Designing a minibinder against a bacterial ABM domain-containing protein

Target sequence: MIYVIATIELEPGSREQFLAAFHALVPLVHAEQGCLEYGPAIDVATGLGPQLPLRSNVVTVMEKWESIEALKTHLIAPHMDEYRTKVSDIVLGMQLQVVEPA

Starting design: QTPRERYERRRREYAPLFRETYRLGKAAGLSDKLVYKTLKWALIENPGVDDEEELREEFRAALARAVARAQ

Predicted complex (target, then binder):
């Protein structure tokens, strides 16, 4: 079992458009073999000192997969290609962190 | 460094490779828009690839997939 945190940076003002496309993707990802959790998140203000400034043009994707193999299969799935086509004009960058329980 | 900053830096650093591969996509019959989107995504999704030859392979693989889908 692995945790995946994706950080997706978007064109300013495009986050609602991105989330609409992403919400349509989520049920398809949930149906994939080995998907345990998959969903978008946005920064929320808490007032806590350790919290860094909010990022208004970022979506964080919170994921849990049974295995690295399940994650790799997910990244090449046909519905991921459809998603990429829908959002290619508004995504400015992305990165993954892949971690396991210690 | 933010994902956008990393993408922008690498877009500048690998600009000759991007242009070289863009011309290959055009020669293969893909539209300007499709070639650009294909290479942009290949660069965005591979932020950990810092070797020019490895990145060239990623770009060419992405173009090959795009050509196959266009058929």
């Amino acid at each position: 079992m692995i945790y995946v945190i994706a950080t997706i940076e978007l064109e300013p003002g495009s986050r609602e458009q991105f989330l609409a496309a992403f919400h349509a993707l989520v049920p398809l990802v949930h149906a994939e073999q080995g998907c345990l959790e998959y969903g978008p998140a946005i920064d929320v203000a808490t007032g806590l000192g350790p919290q860094l400034p909010l990022r208004s043009n970022v979506v964080t994707v919170m994921e849990k997969w049974e295995s690295i193999e399940a994650l790799k299969t997910h990244l090449i799935a046909p519905h991921m290609d459809e998603y990429r086509t829908k959002v290619s004009d508004i995504v400015l960058g992305m990165q993954l962190q892949v971690v396991e329980p210690a | 460094q933010t994902p956008r900053e990393r993408y922008e830096r690498r877009r500048r650093e690998y600009a000759p490779l991007f242009r070289e591969t863009y011309r290959l996509g055009k020669a293969a019959g893909l539209s300007d828009k499709l070639v650009y989107k294909t290479l942009k995504w290949a660069l965005i999704e591979n932020p950990g690839v810092d070797d020019e030859e490895e990145l060239r392979e990623e770009f060419r693989a992405a173009l090959a997939r795009a050509v196959a889908r266009a058929q």

The structures described here, and every conclusion about binding, come from computation rather than measurement.

1. Q: Can I order P3D without worrying about losing predicted binding? A: No, binding likely drops. The binder's P3, in helix 1, rests against the target's T7, G93, M94 and Q95, and with aspartate there is no reliable docked model. A negative charge may sit poorly near the target's E9. The starting sequence remains the working design.

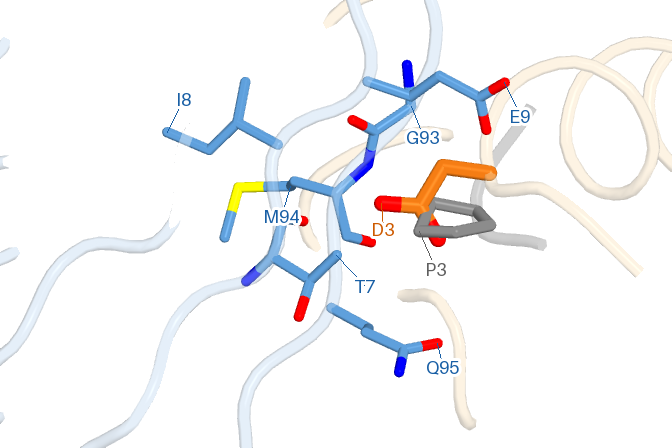
P3D beside the target's T7, E9 and G93 to Q95, with the old side chain gray, the new one orange and target residues blue. In every panel, a dashed line is a polar contact in that particular model; only those that persist from model to model count as bonds in the text.

2. Q: Is the effect of P3A+K40I+W41F on predicted affinity enhancing, neutral or detrimental? A: Detrimental. In the binder's helix 2, K40 hydrogen-bonds to the backbone of the target's S88 and V91, while W41 bonds to the R84 backbone and lies against R84, V87, S88 and V91. Neither replacement can donate those bonds, which may be why the placement becomes uncertain, although P3A could contribute too.

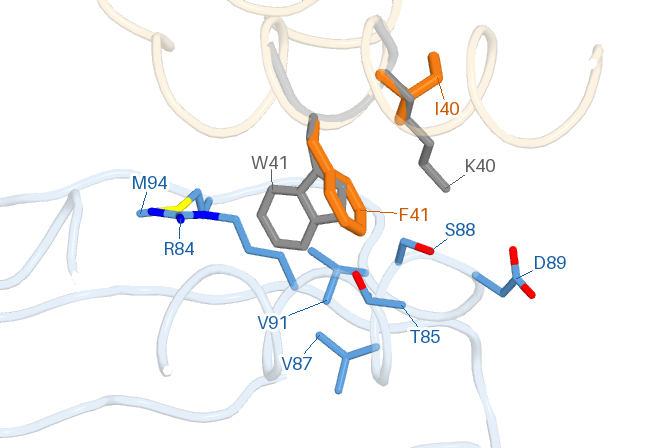
W41F and K40I near the target's R84, V87, S88 and V91.

3. Q: I need a binder at least as good as the working design. Does P3V+R4K clear that bar? A: No, it is predicted to fall short. The binder's R4 makes a backbone hydrogen bond with the target's E9 and touches E9 and L92. Lysine keeps the charge, yet the variant does not dock convincingly, and the two swaps cannot be judged separately.

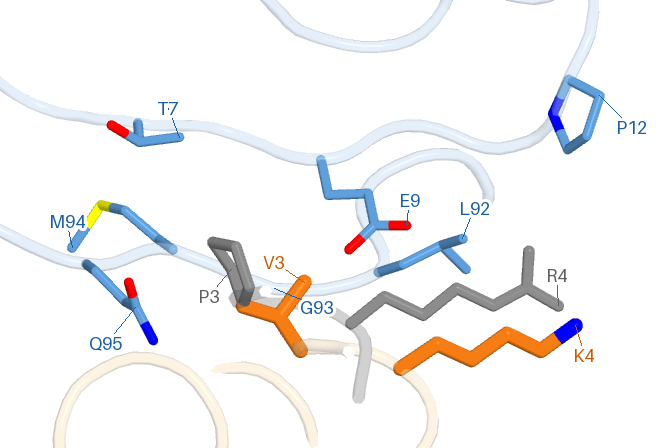
P3V and R4K near the target's E9, L92 and G93 to Q95.

4. Q: Does K40Y reduce how well the binder is expected to hold the target? A: Yes, the predicted hold is reduced, and no dependable arrangement emerges. Lysine's flexible, charged tip suits the backbone oxygens of the target's S88 and V91, which a stiff tyrosine ring probably cannot reach in the same way. K40 stays.

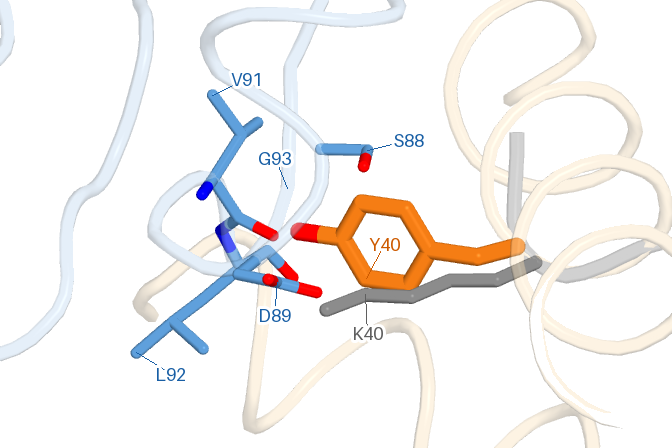
K40Y beside the target's S88, D89 and V91.

5. Q: Up, down or flat: how does T2S affect predicted binding? A: About flat. Both side chains offer a hydroxyl, and this binder loop position hydrogen-bonds to the target's E9 either way. Threonine's extra methyl seems to matter little, and the working design keeps T2.

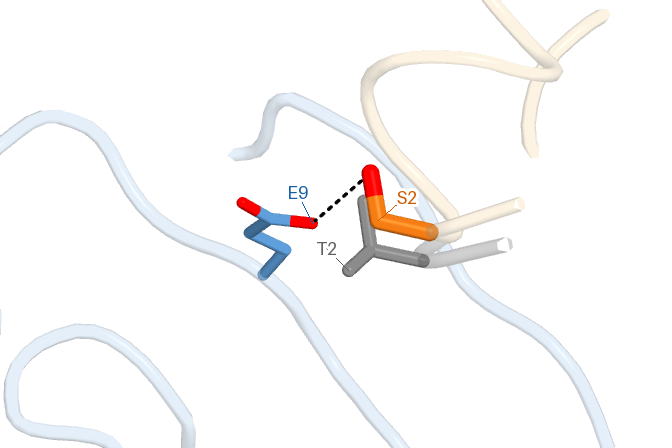
T2S next to the target's E9.

6. Q: Can I order Y36R+P47D without putting predicted binding at risk? A: Yes, binding should improve greatly, though the contacts do not explain why. The binder's position 36, in helix 2, has no lasting target contact before or after. In the following loop, P47 lies against the target's Q95, whereas D47 only grazes M94 and Q95, and the binder's R6 loses its hydrogen bond to Q95. Both swaps enter the working design.

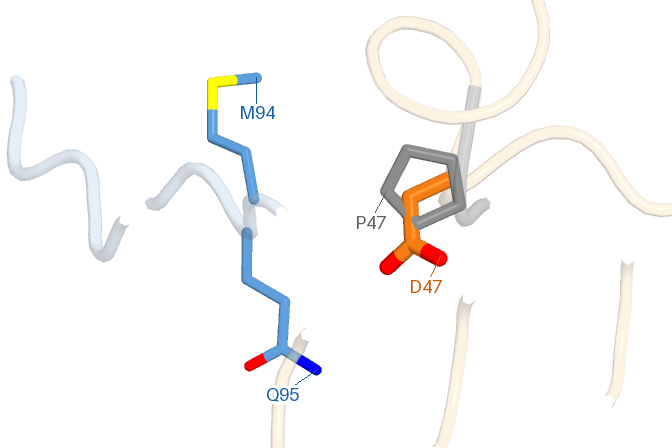
P47D near the target's M94 and Q95.

7. Q: How would you classify R4E+I44E+R69W for predicted affinity: enhancing, neutral or detrimental? A: Strongly detrimental, with no trustworthy model of the complex. Each swap has a plausible cost. R4E puts an acid beside the target's E9, I44E puts a charge where isoleucine covers the target's G93 and M94, and R69W removes helix 3's salt bridge to the target's D81.

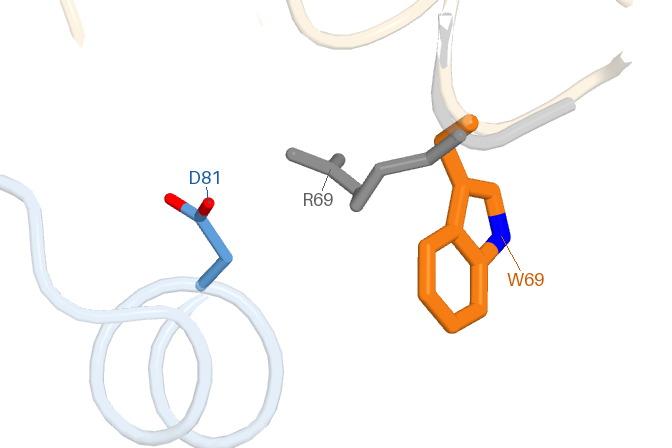
R69W beside the target's D81.

8. Q: Does W41M at least match the working design? A: No, it is predicted to fall far short, and the binder no longer settles into a clear position. W41 hydrogen-bonds to the backbone of the target's R84 and presses on R84 and V91. Methionine gives up both the ring and the bond, which this design appears to depend on.

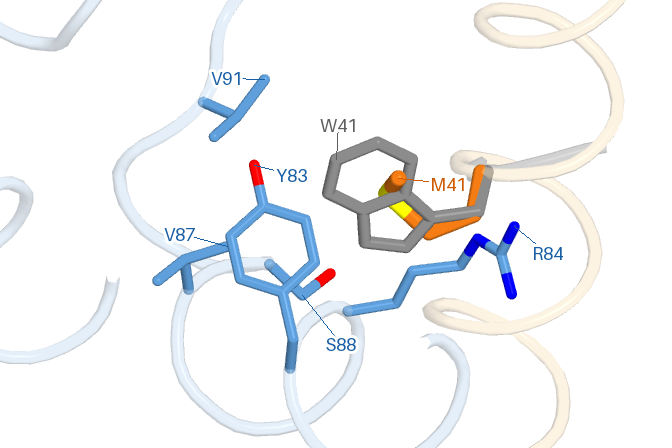
W41M among the target's Y83, R84, V87, S88 and V91.

9. Q: May I ask whether P3N weakens the modelled hold on the target? A: No, the predicted hold becomes firmer. Proline only leans on the target's E9, G93, M94 and Q95, while asparagine hydrogen-bonds to E9 and Q95 and touches L92 and G93. Unlike aspartate, its neutral amide can donate a bond to E9, which may help. The binder's T2 and R4 let go of E9, but R4 gains a salt bridge to the target's E11, R65 gains one to D81, and E45 reaches M94. N3 joins the working design.

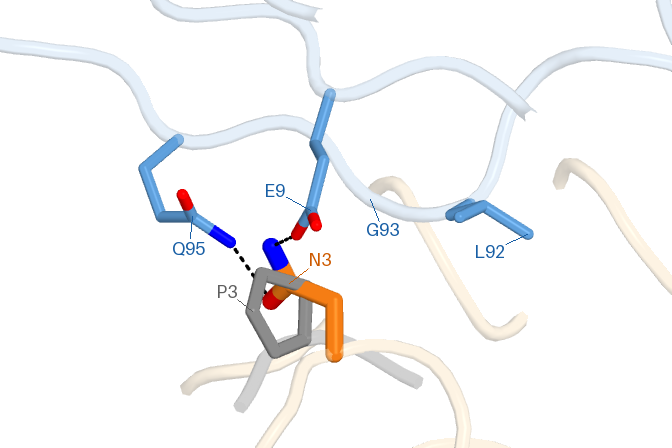
P3N with the target's E9, L92, G93 and Q95.

10. Q: Does N3P+Y7L+E45M send predicted binding up, down or leave it flat? A: Up. The restored proline gives up asparagine's hydrogen bonds but touches the target's E9 and L92. In helix 1, L7 meets the target's L92, where tyrosine had no consistent contact. In helix 2, M45 gives up glutamate's salt bridge to the target's R84 and stays against M94. The binder's R6 also pairs with E9. Better matching of nonpolar surfaces may explain the gain, and all three swaps are carried forward.

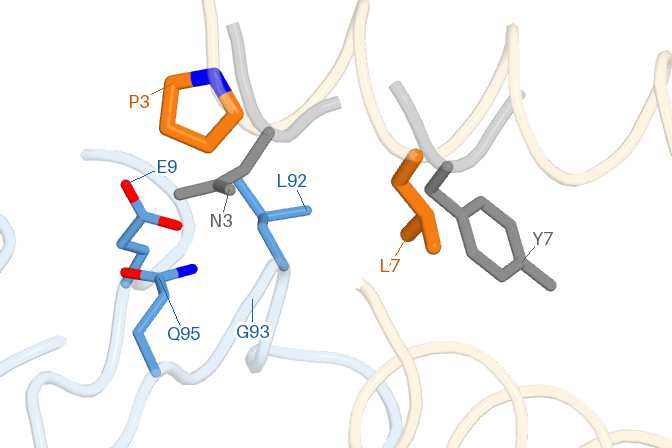
N3P and Y7L near the target's E9, L92, G93 and Q95.

11. Q: Can I order R65L and expect to keep binding? A: No, binding likely drops sharply. The binder's R65, in helix 3, touches the target's I76 and forms a salt bridge with D81, despite lying near the positive R84. Leucine keeps only the I76 contact. New hydrogen bonds form elsewhere, but the binder's K40 loses its bond to the target's V91. The D81 pairing seems worth more than relief from R84's charge.

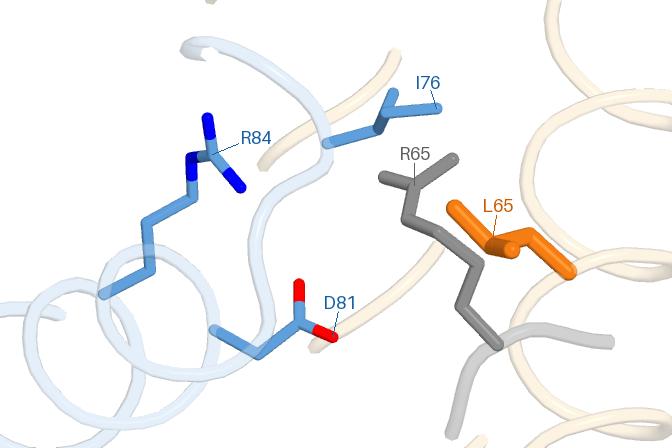
R65L among the target's I76, D81 and R84.

12. Q: Is K40R+D47E+R65M predicted to be enhancing, neutral or detrimental for affinity? A: Strongly detrimental. R40 preserves the backbone bonds to the target's S88 and V91. E47 gains a hydrogen bond to the target's Q95 but brings its charge close to E9. M65, like leucine, touches I76 and loses D81. That shared loss is a likely cause, though repulsion from E9 could add to it.

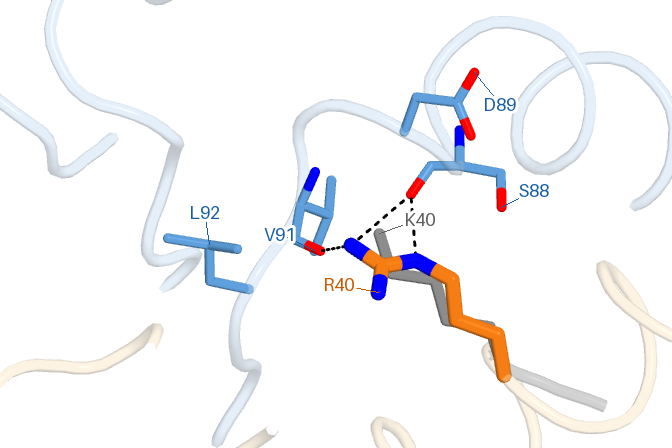
K40R beside the target's S88, D89, V91 and L92.

13. Q: If the working design is my minimum, does P3A+R4K+K37S clear the bar? A: No, the prediction falls short. A3 and K4 keep their predecessors' contacts, including the salt bridge to the target's E11. In helix 2, the short S37 only brushes the target's S88, where lysine lies against it. The binder's K33 gains a salt bridge to D89, but its R6 loses one to E9 and its W41 leaves S88. Thinner coverage of S88 may contribute.

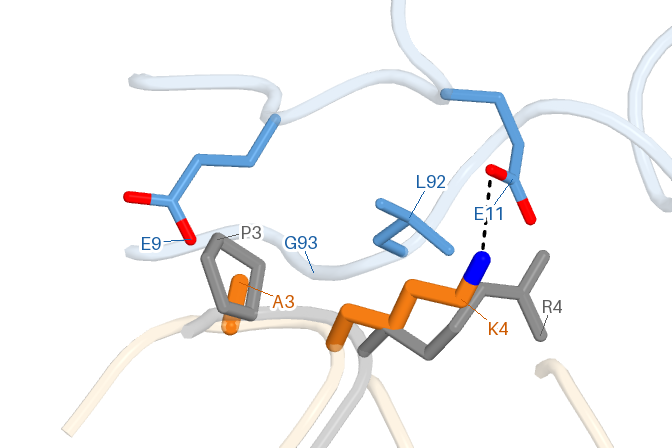
P3A and R4K near the target's E9, E11, L92 and G93.

14. Q: Does L7Y+R36Y+M45E loosen the binder's expected hold? A: Yes, the predicted hold is greatly reduced. All three swaps restore starting residues. Y7 scarcely reaches the target's L92, position 36 still has no stable contact, and E45 regains its salt bridge to the target's R84. The binder's P3 slips off L92, and its R4 and R6 lose their salt bridges to E11 and E9. This suggests that the L92 patch matters, without singling out one swap.

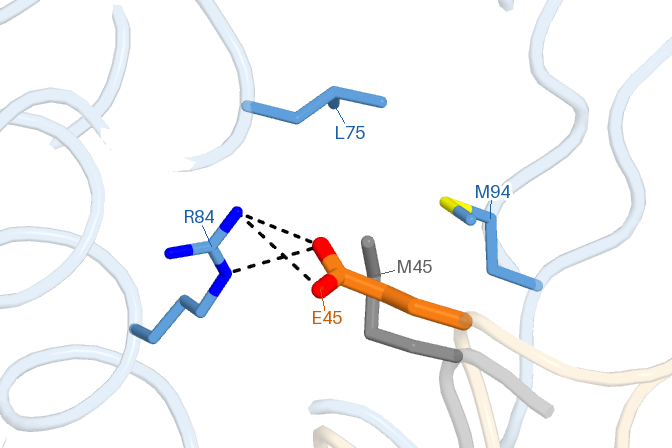
M45E among the target's L75, R84 and M94.

15. Q: Up, down or flat: where does L34Q+I44K+M45R take predicted binding? A: Far down, with no credible docking. The binder's L34 only skims the target's T85, but I44 covers the target's V91 through M94, and M45 also meets M94. Two positive charges probably suit this largely nonpolar surface poorly, especially with the target's R84 nearby.

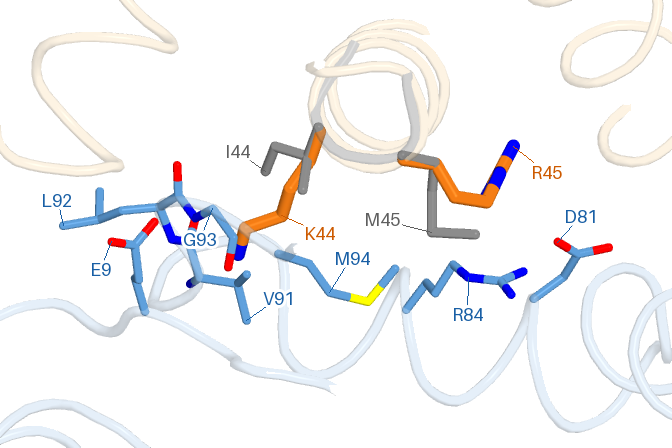
I44K and M45R near the target's R84 and V91 to M94.

16. Q: Can I order W41E+M45L+D47Y without fear of losing predicted binding? A: No, binding likely drops steeply, and the model cannot place the binder with confidence. M45L remains nonpolar at the target's M94, and D47Y replaces a residue that hardly meets Q95. W41E is the likeliest cause, since it puts a charge where the ring covers the target's R84, V87, S88 and V91, but it is not tested alone.

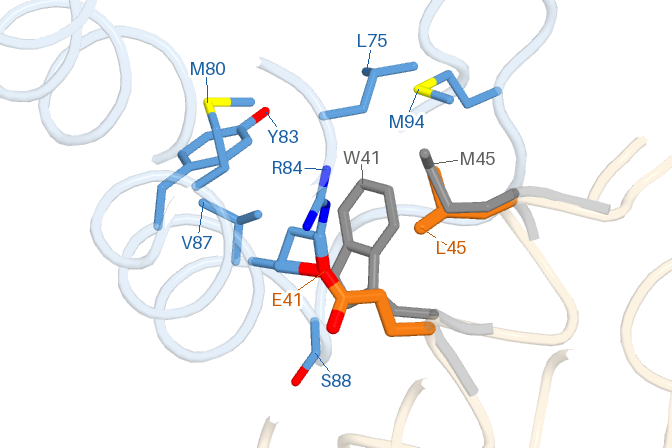
W41E and M45L near the target's R84, V87, S88 and M94.

17. Q: Would you class Y14A as enhancing, neutral or detrimental for predicted affinity? A: Roughly neutral. Neither side chain at this helix 1 position stays in touch with the target, so the ring appears dispensable for the interface. The working design retains Y14.

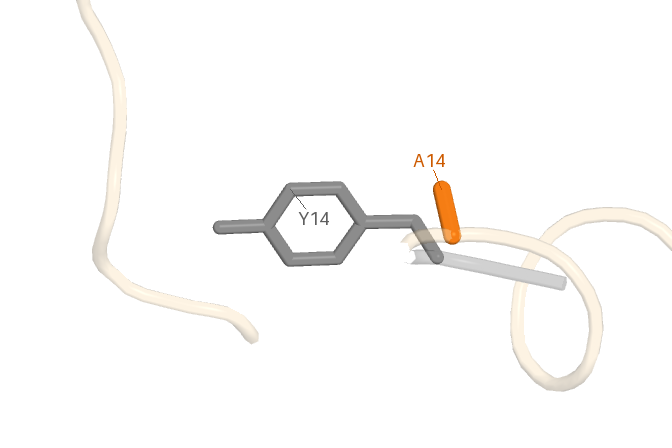
Y14A, with no target residue close enough to be drawn.

18. Q: I want nothing weaker than the working design. Does W41M meet that standard? A: Yes, and it is predicted to surpass it. Methionine loses the bond to the target's R84 backbone and the V87 contact but still lies against R84, S88 and V91. The binder's K37 gains a salt bridge to D89, its K40 settles against S88 and its R69 reaches P78. The background differs from trial 8 only by Y7L+E45M, so those swaps may supply enough support for a smaller, flexible side chain to work. M41 is kept.

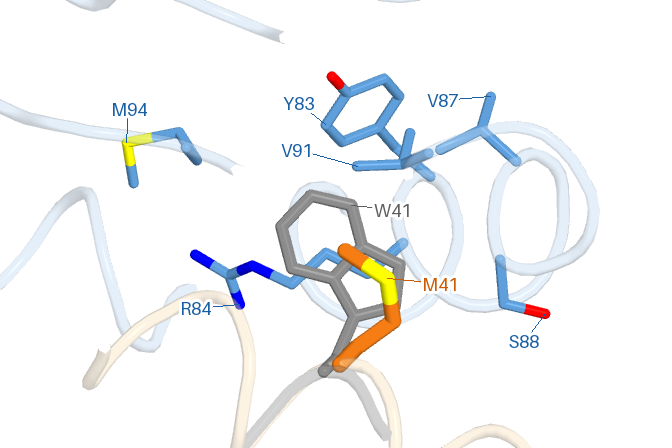
W41M among the target's R84, V87, S88, V91 and M94.

The best design overall carries Y7L+Y36R+W41M+E45M+P47D. It has a confidently modelled interface and is predicted to bind far better than the start.

Final design: QTPRERLERRRREYAPLFRETYRLGKAAGLSDKLVRKTLKMALIMNDGVDDEEELREEFRAALARAVARAQ

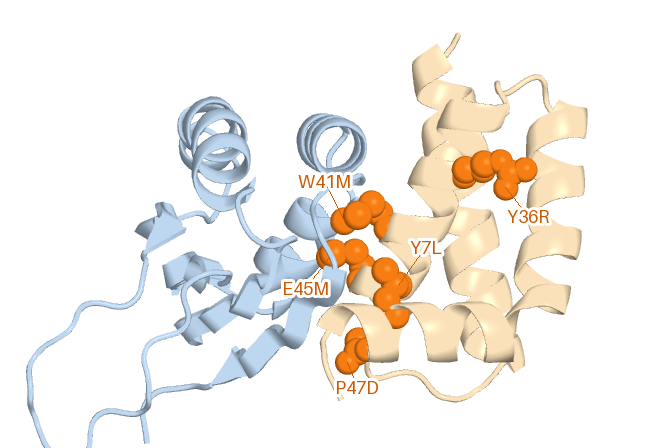
The final complex, with the target pale blue, the binder pale orange and side chains that differ from the start as orange spheres.

For this target, the predictions favor nonpolar side chains over its V91 to M94 stretch: the binder's P3 and L7 on L92, I44 across the stretch, and M45 on M94. Binder position 41 needs a sizeable nonpolar side chain against the target's R84, S88 and V91, with methionine preferred only once L7 and M45 are present. Around this patch, the predictions favor positive binder residues: R4 for the target's E11, K37 for D89, K40 for the S88 and V91 backbone, and R65 and R69 for D81. The binder's R36 and D47 are favored as a pair, for reasons the contacts leave open.

The predictions argue against aspartate at binder position 3, tyrosine at 40 and nonpolar replacements at 65. Charges at 41 or 44 also look risky, although they are only tried alongside other swaps.